# Fitting a helical minibinder to methyltransferase H

A protein surface that mixes oily side chains with charges and exposed backbone poses an awkward problem. Covering the oily parts is generally favorable, but any polar group buried along the way loses its water and needs a new partner. Our site, on ribosomal RNA large subunit methyltransferase H from Cyanobacteriota, is such a surface. All structures and outcomes here are model predictions, not experimental results.

The target sequence: MQGVKARIIAVGKIKKKWIAAGVNEYLKRLPRMEIQEIKDTGKEKEAEKILAMLKQYDNLIVLSEDGEMFDSIELSQLLNQEMAQDVVFAIGGQDGVSETLKQSARRVLSLSRLTFPHELARLILVEQIYRAQTIINHQSYHR

The starting 66-residue minibinder: SEVAEALRNGIRLGEERVDLFEKAYRILEASGDDSEEARRERRLLRRHISSFRGIAEAYEEALRRQ

Folding the sequences together gives this model.
């Protein structure tokens, strides 16, 4: 089976149809990606739920505004590293993520320093993962 | 040099973010949604695009001074 393997655990449902459509189109090109949605119950309870969903050696990457900025080359290296660890991305709800979740993460990364809707983060992330997959497969991604 | 390489990395990051948000903009545009909410979302996406373009330009200027 080809393609990058990872999970996205995201708080809340996508309400905006254009975002859902965009995410679904990228997922067609990411056959080993999974998105799991959890209920919006506040950042502390969400952190507990996310941590309970991890397997022992999952490589947790938390997306947060105050995280480290990254590009698709760096992401491709993360996703192409080790077969023994599954990468799990966590995207918080409108209140963001708790300090507990960030402290449990292997990495805390940022998509943008500017505030934007958490639903859009899901679209931007899958786009960036797709770019990382094309780098791993030595494919060119059209602009 | 390490400084020049860091500046080139910043340019690449900014340009990639421009591309990511431009693609999101095109998805919204192709949806045909011309509601007030969609117009606000287009403006939001344009603000992110402009911000990252400015960041990439700032790194480019800094690299030229090396």
């Amino acid at each position: 089976m080809q393609g990058v393997k990872a999970r996205i655990i995201a708080v809340g449902k996508i309400k905006k149809k254009w975002i859902a459509a965009g995410v679904n189109e990228y997922l067609k090109r990411l056959p080993r990606m999974e998105i799991q949605e959890i209920k919006d119950t506040g950042k502390e309870k969400e952190a507990e739920k996310i941590l309970a969903m991890l397997k022992q050696y999952d490589n947790l990457i938390v997306l947060s505004e105050d995280g480290e900025m990254f590009d698709s080359i760096e992401l491709s290296q993360l996703l192409n590293q080790e077969m023994a660890q599954d990468v799990v991305f966590a995207i918080g709800g409108q209140d963001g993520v708790s300090e507990t979740l960030k402290q449990s993460a292997r990495r805390v990364l940022s998509l943008s320093r500017l505030t934007f809707p958490h639903e859009l983060a899901r679209l931007i992330l899958v786009e960036q993962i797709y770019r990382a997959q094309t780098i791993i497969n030595h494919q060119s991604y059209h602009r | 040099s390490e400084v020049a390489e860091a500046l080139r990395n910043g340019i690449r990051l900014g340009e990639e973010r421009v591309d990511l948000f431009e693609k999101a903009y095109r998805i919204l545009e192709a949806s045909g949604d011309d509601s007030e909410e969609a117009r606000r979302e287009r403006r939001l996406l344009r603000r992110h695009i402009s911000s990252f373009r400015g960041i990439a330009e700032a790194y480019e200027e800094a690299l030229r001074r090396q």

Each trial applies one or more script-chosen swaps to the best design so far.

## Trial 1: K23L, I27F, L44I and H48R

On binder helix 1, Lys23 touches target Glu127 and Tyr141, and Ile27 meets target Trp18, Gly22 and Leu123. On helix 2, Leu44 covers target Phe116 and Pro117, while His48 hydrogen-bonds to target Ser112 and the Thr115 backbone.

With these swaps in place, the target is predicted to be engaged far worse than by the starting design. No reliable binding position emerges, so no single swap can be blamed.

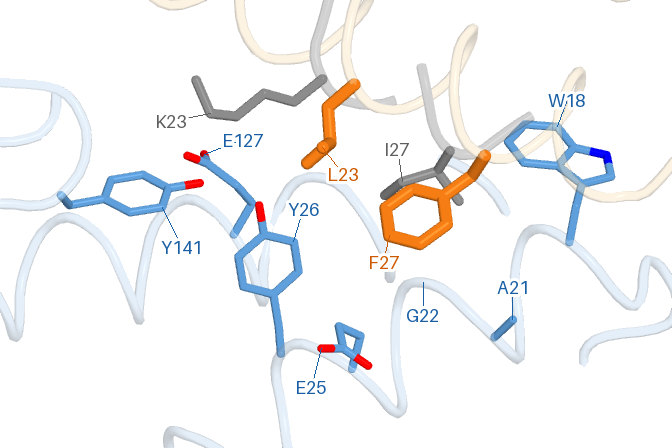
I27F and K23L, with old side chains in gray, new ones in orange, and target residues including Trp18, Gly22, Glu127 and Tyr141 in blue. Each close-up shows one of several predicted models, with close polar atoms joined by dashes; the text goes by what most predictions agree on, which may be fewer bonds.

## Trial 2: E41W

Binder Glu41, on helix 2, forms a salt bridge with target Lys16 and a hydrogen bond with target Trp18. For predicted binding, tryptophan here is detrimental.

The ring touches both residues and reaches target Ile19, Pro117 and Leu120, but both polar bonds disappear. The added packing apparently fails to repay their loss.

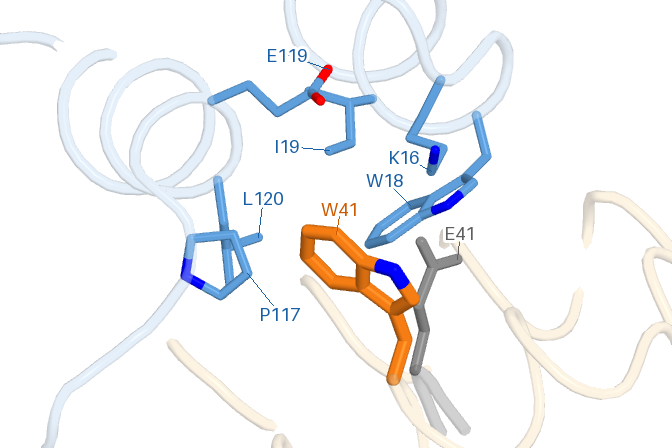
E41W beside target Lys16, Trp18, Ile19, Pro117 and Leu120.

## Trial 3: E16A

Binder Glu16, on helix 1, lies against target Asp71 and hydrogen-bonds to target Ser72 and Gln128. For the E16A variant, we'd expect binding to be far weaker than the starting design's.

The binder can no longer be placed with confidence. Alanine's side chain cannot hydrogen-bond, which suggests that an anchor has been removed.

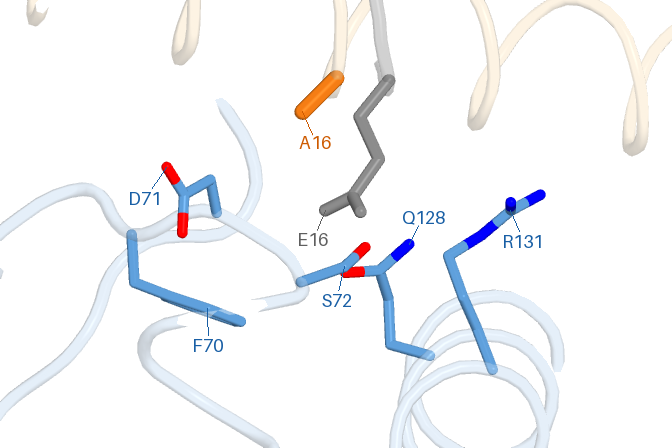
E16A with target Asp71, Ser72, Gln128 and Arg131.

## Trial 4: E41D

This swap shortens binder Glu41, the partner of target Lys16 and Trp18, by one carbon. With E41D in place, the modelled binder engages the target better, and it becomes the best design so far.

Aspartate keeps the salt bridge and hydrogen bond, so the contacts alone don't explain the gain. Perhaps a shorter side chain gives up less freedom on binding.

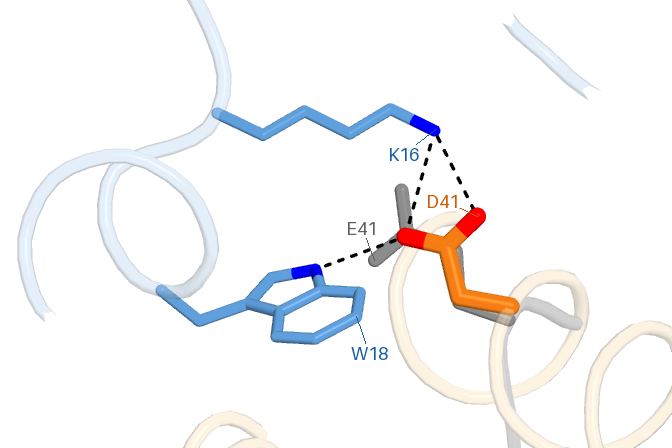
E41D next to target Lys16 and Trp18.

## Trial 5: R17K, R39Q, H48Q and S51H

On binder helix 1, Arg17 rests on target Met69 and Leu111, bonding to target Gln128 and the backbone of Phe70, Ser110 and Leu111. On helix 2, His48 contacts target Ser112, Leu114 and Phe116, Ser51 grazes target Leu114, and Arg39 has no lasting contact.

For predicted binding, the set is beneficial, and it joins E41D in the best design so far. Lys17 keeps only the bonds to target Leu111 and Gln128. Gln48 retains histidine's contacts and adds a bond to the target's Leu114 backbone, His51 settles against that leucine, and Gln39 stays clear. A closer fit to this target loop may be responsible, though no swap is tested alone.

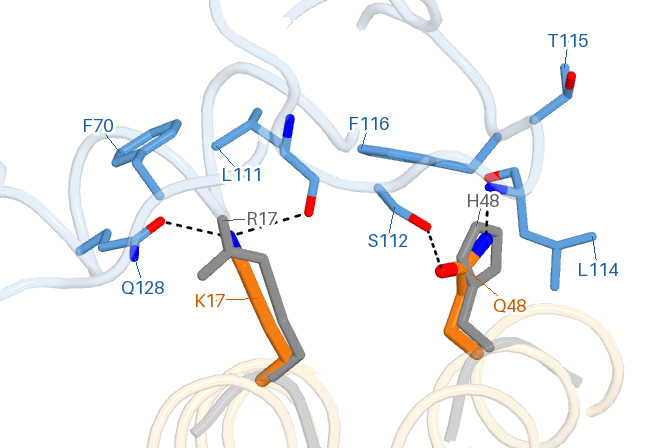
R17K and H48Q among target Leu111, Ser112, Leu114, Phe116 and Gln128.

## Trial 6: R12N, L20F, L44F and F52M

On binder helix 1, Arg12 pairs with target Asp71, and Leu20 lies against target Glu127 and Gln128. On helix 2, Leu44 covers target Phe116 and Pro117, and Phe52 meets target Met69 and Ser112. We'd expect this variant to bind far more weakly than the best design so far.

Asn12 loses the salt bridge, Phe20 shifts toward target Leu123 and Ile124, Met52 moves to target Leu114, and Phe44 keeps leucine's partners. Binder Glu16 and Lys17 both lose their bonds to target Gln128, possibly because the larger residue at 20 disturbs them.

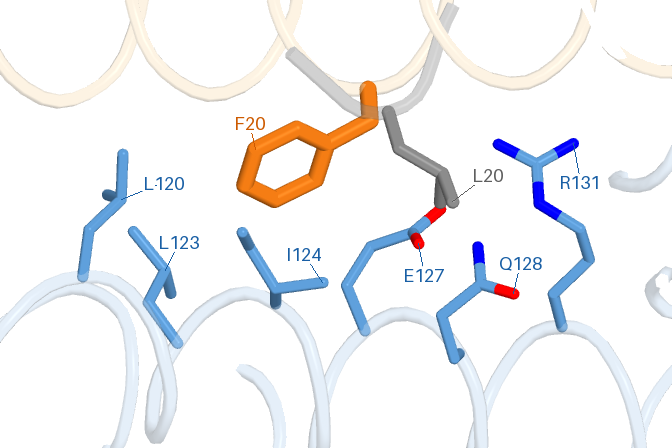
L20F near target Leu123, Ile124, Glu127 and Gln128.

## Trial 7: E16Q

In the best design so far, binder Glu16 bonds to target Ser72 and Gln128 and also forms a salt bridge with target Arg131. Glutamine has a similar shape without the charge. With E16Q in place, predicted engagement is far worse.

Gln16 keeps only a bond to the target's Ser72 backbone, and binder Arg12 lets go of target Asp71 and Ile73. Together with the alanine result, this points to a need for the negative charge.

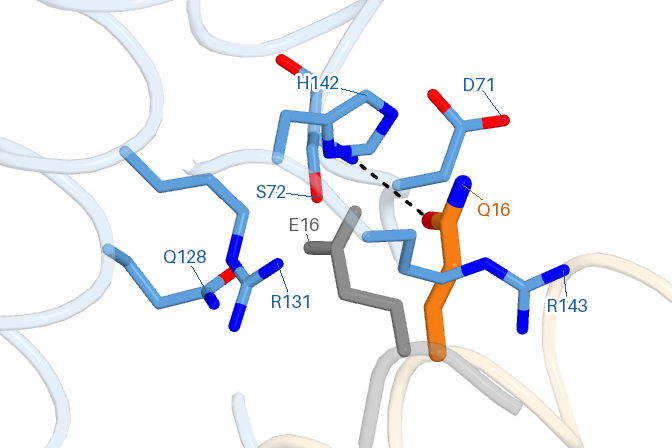
E16Q with target Asp71, Ser72, Gln128 and Arg131.

## Trial 8: D19E, A24E, D41S and R47P

On binder helix 1, Asp19 pairs with target Arg131, and Ala24 sits just within reach of target Trp18, Leu123, Ile124 and Glu127. On helix 2, Asp41 holds target Lys16 and Trp18, and Arg47 brushes target Leu114. For computed binding, the combination is highly detrimental.

The binder docks differently, with none of the new residues in steady contact. Proline may disrupt helix 2, and Glu24 may repel target Glu127, but the causes can't be separated.

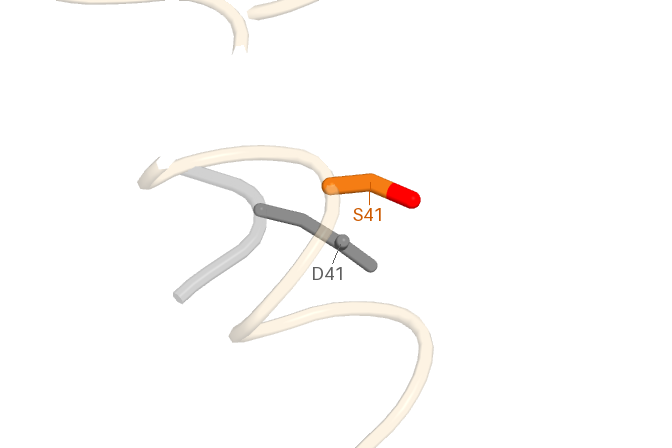
D41S with the old binder laid onto the new pose, where no target residue is close enough to be drawn.

## Trial 9: Q48F

Binder Gln48 hydrogen-bonds to target Ser112 and the Leu114 backbone while leaning on target Leu114 and Phe116. For Q48F, we'd expect much weaker binding than for the best design so far.

Phenylalanine preserves the packing but makes neither bond, and binder Glu16 loses its packing against target Asp71 and Ser72. The loop facing position 48 seems to need a polar partner.

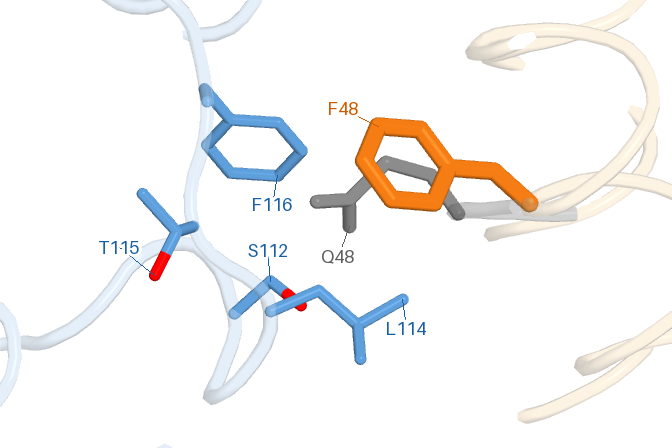
Q48F against target Ser112, Leu114, Thr115 and Phe116.

## Trial 10: Q48N

Here binder Gln48, which bridges target Ser112 and the Leu114 backbone, becomes a shorter amide. With Q48N in place, the target is predicted to be engaged far less well.

Asparagine still bonds to target Ser112 but misses the Leu114 backbone and Phe116. Binder Glu16 also loses its bond to target Gln128. Reach probably matters here as well as polarity.

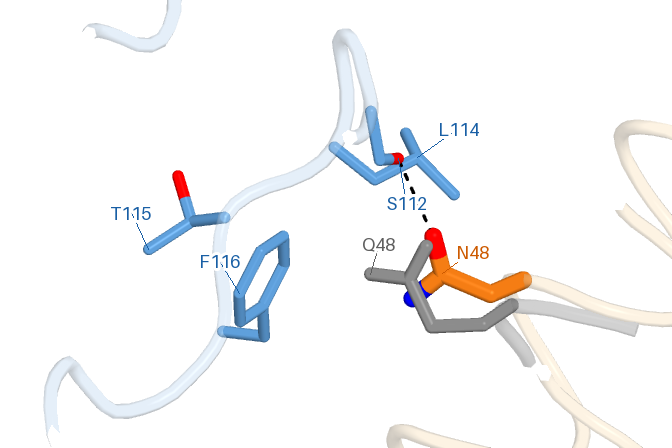
Q48N against target Ser112, Leu114, Thr115 and Phe116.

## Trial 11: L20D, A24F, L44I and H51Y

Binder Leu20 touches target Glu127 and Gln128, and Ala24 skims the surface around target Leu123. Binder Leu44 covers target Phe116 and Pro117, and His51 rests on target Leu114. For predicted binding, these swaps are strongly detrimental.

New contacts do form: Asp20 bonds to target Gln128 and Arg131, Phe24 presses into the patch alanine skimmed, and Tyr51 reaches target Arg113. However, Asp20 sits near the like charge of target Glu127, Ile44 loses target Phe116, and binder Glu16 and Lys17 release target Gln128. The new acid may be upsetting the existing polar network.

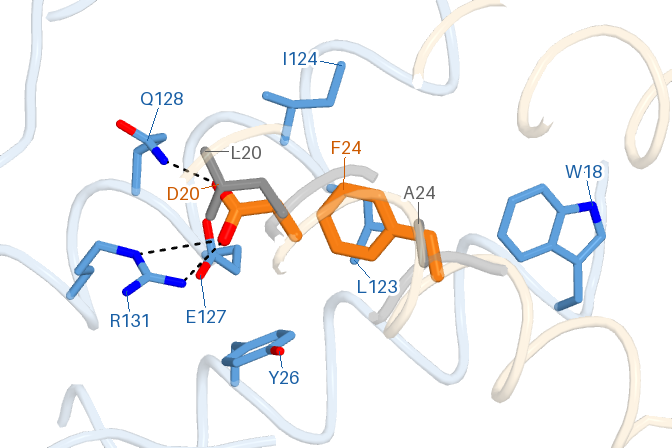
A24F and L20D with target Trp18, Leu123, Glu127, Gln128 and Arg131.

## Trial 12: D33E

Asp33 lies in the binder's loop and makes no consistent target contact. For D33E, we'd expect binding on par with the best design so far, and the swap is not kept.

The longer side chain reaches target Trp18, but this peripheral touch appears to add little.

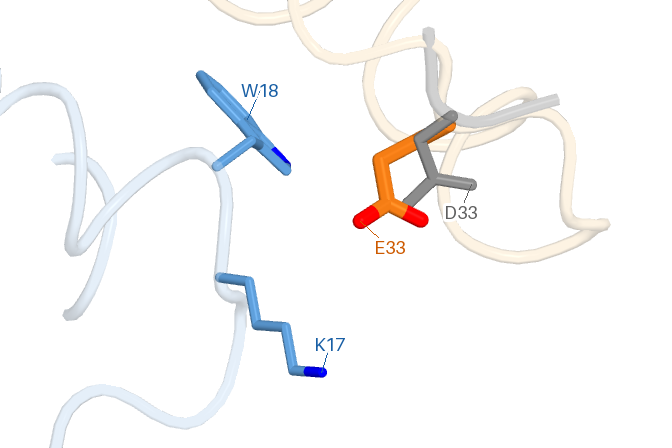
D33E near the target's Lys17 and Trp18.

## Trial 13: L13A, L20Y, D41R and L45Q

On binder helix 1, Leu13 covers target Met69 and Phe70, and Leu20 meets target Glu127 and Gln128. On helix 2, Asp41 pairs with target Lys16, and Leu45 touches target Leu120. With these swaps in place, modelled engagement is far worse.

There is no trustworthy complex to inspect. Lost hydrophobic packing and a positive charge facing target Lys16 are both plausible causes.

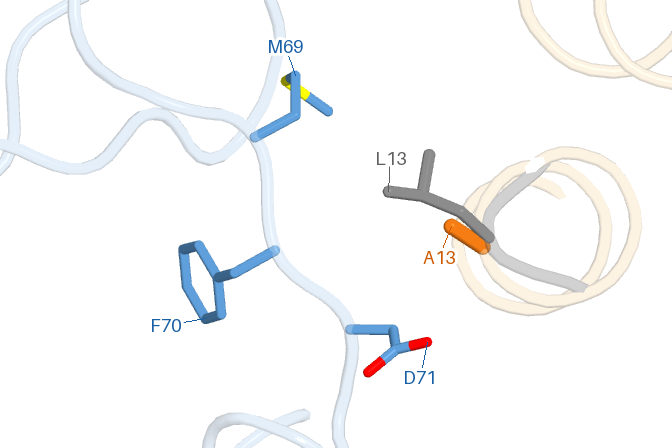
L13A, with the variant laid onto the earlier design's pose, beside target Met69, Phe70 and Asp71.

## Trial 14: F52Y

Binder Phe52 rests against target Met69 and Ser112, and tyrosine adds a hydroxyl to its ring. For predicted binding, F52Y is neutral, so phenylalanine stays.

Tyr52 keeps the packing and hydrogen-bonds to target Ser112 and the Arg113 backbone. Those bonds may only repay the cost of taking the hydroxyl out of water.

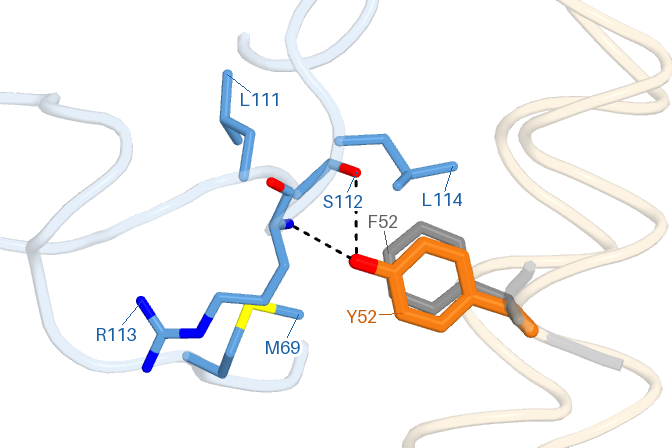
F52Y with target Met69, Ser112 and Arg113.

## Trial 15: R12D, K17Y, R47L and F52Y

Binder Arg12 contacts target Asp71 and Ile73, while Lys17 bonds to target Gln128 and the Leu111 backbone. Binder Arg47 grazes target Leu114, and Phe52 meets target Met69 and Ser112. We'd expect this variant to bind more weakly than the best design so far.

Tyr17 lies on target Met69 and Leu111 and bonds to target Gln128 and the Phe70 backbone. Leu47 settles on target Leu114, and Tyr52 repeats its earlier bonds. Asp12, however, loses contact, making the missing salt bridge a reasonable but unproven suspect.

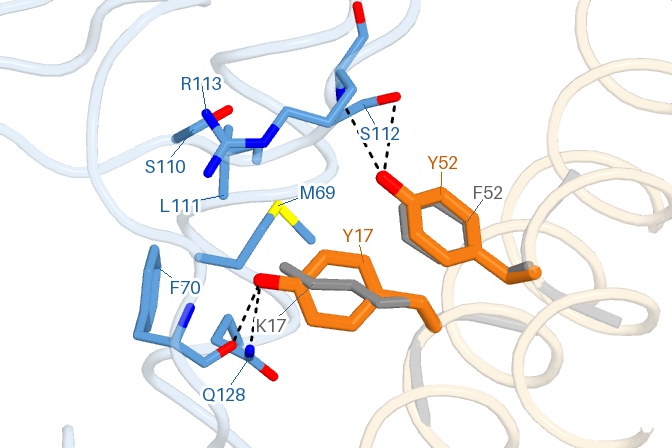
K17Y and F52Y among target Met69, Phe70, Leu111, Ser112, Arg113 and Gln128.

## Trial 16: L45I

Binder Leu45 touches target Leu120. With isoleucine in its place, the target is predicted to be engaged about as well as before, and leucine is retained.

Ile45 contacts target Trp18 instead, apparently trading one hydrophobic contact for another of similar value.

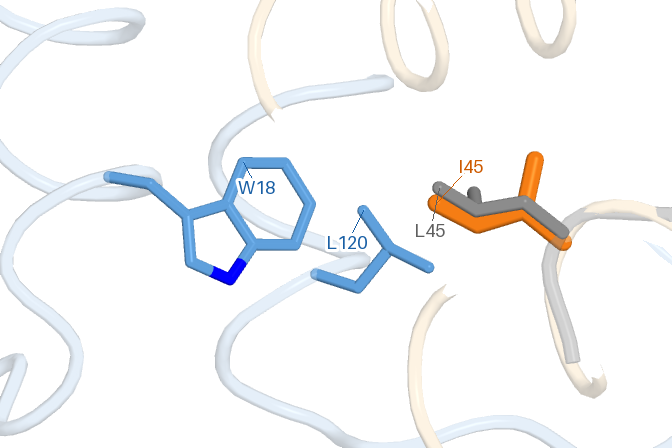
L45I with target Trp18 and Leu120.

## Trial 17: L44N

This swap puts a polar amide where binder Leu44 covers target Phe116 and Pro117. For computed binding, L44N is neutral, and it is not carried forward.

Asn44 touches only target Pro117, while binder Gln48 gains a bond to the target's Thr115 backbone. The changes may offset each other.

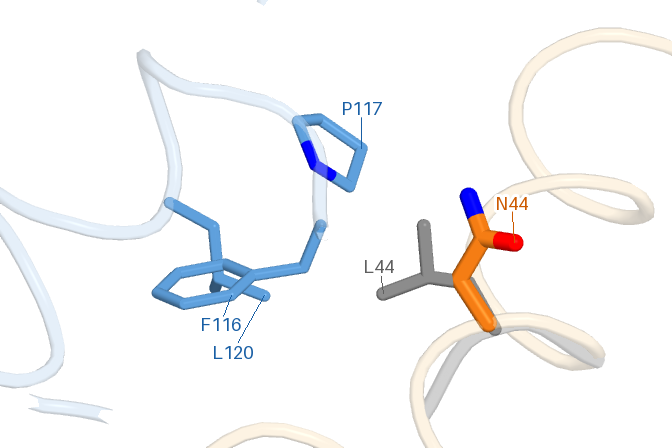
L44N beside target Phe116, Pro117 and Leu120.

## Trial 18: E37W

Binder Glu37, on helix 2, forms a salt bridge with target Lys16. For E37W, we'd expect binding comparable to that of the best design so far, which stays unchanged.

Tryptophan finds no stable contact. The bridge seems dispensable, perhaps because binder Asp41 already pairs with the same lysine.

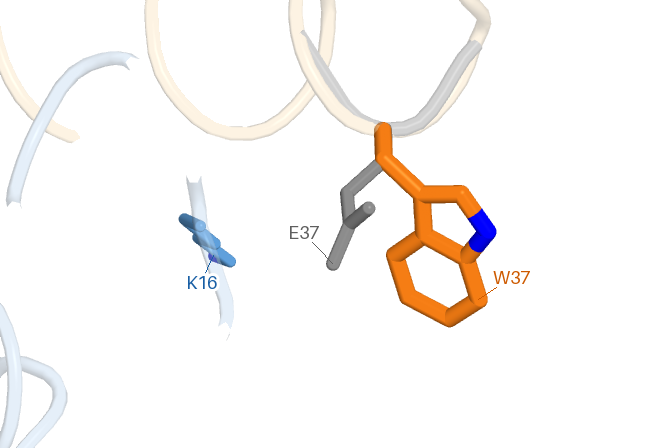
E37W near target Lys16.

## Trial 19: L20I, K23L, L44M and L45Q

Binder Leu20 and Lys23 both touch target Glu127, and they reach target Gln128 and Tyr141, respectively. Binder Leu44 and Leu45 cover target Phe116, Pro117 and Leu120. With these swaps in place, predicted engagement is far worse.

No dependable docking arrangement results. K23L and L45Q each appear in an earlier variant with the same fate, but neither is tested alone, so the cause remains open.

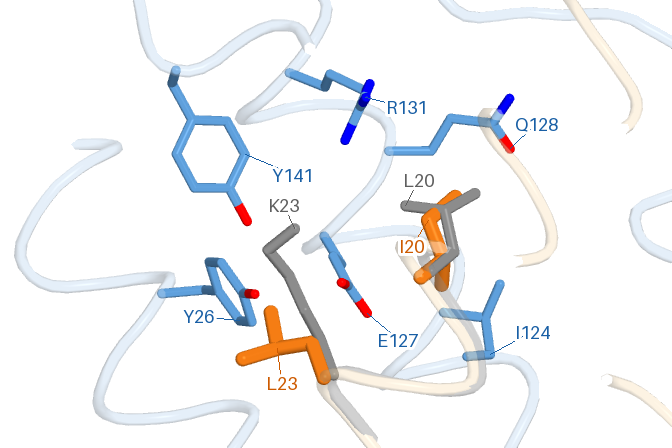
L20I and K23L, with the variant laid onto the earlier design's pose, near target Glu127, Gln128, Arg131 and Tyr141.

## The resulting design: R17K, R39Q, E41D, H48Q and S51H

The overall best is the design from trial 5. Its modelled interface is confident, and it is predicted to bind far better than the start.

Its sequence: SEVAEALRNGIRLGEEKVDLFEKAYRILEASGDDSEEAQRDRRLLRRQISHFRGIAEAYEEALRRQ

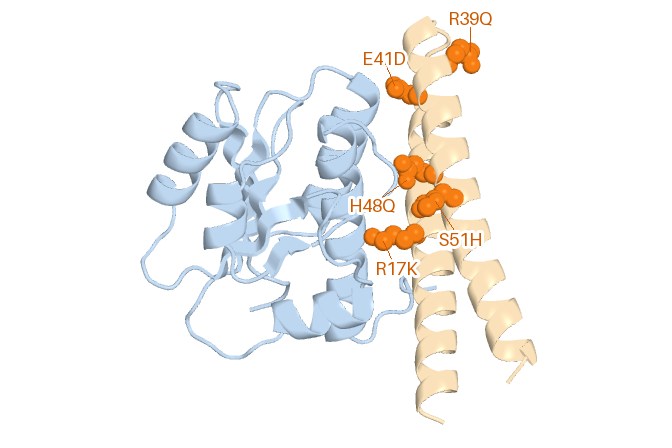
The whole final complex, with the target in pale blue, the binder in pale orange, and side chains that differ from the start as orange spheres.

## What this target wants from a binder

The predictions favor precisely placed polar groups. Binder position 16 wants glutamate, facing target Ser72, Gln128 and Arg131. Position 48 favors glutamine, which is polar and long enough to bond with both target Ser112 and the Leu114 backbone. Position 41 favors an acid beside target Lys16 and Trp18, with aspartate ahead of glutamate.

Evidence for the surrounding positions comes from combined swaps and is less certain. It supports keeping binder Arg12 opposite target Asp71, a hydrogen-bond donor at 17, and aliphatic side chains at 13, 20 and 27. Binder positions 33, 37, 44, 45 and 52 each tolerate the single swap tried, without a predicted gain.

The predictions argue against removing the charge at 16, putting a shorter amide or a nonpolar ring at 48, and trading the acid at 41 for bulk. On this surface, they favor preserving the polar anchors over simply adding contacts.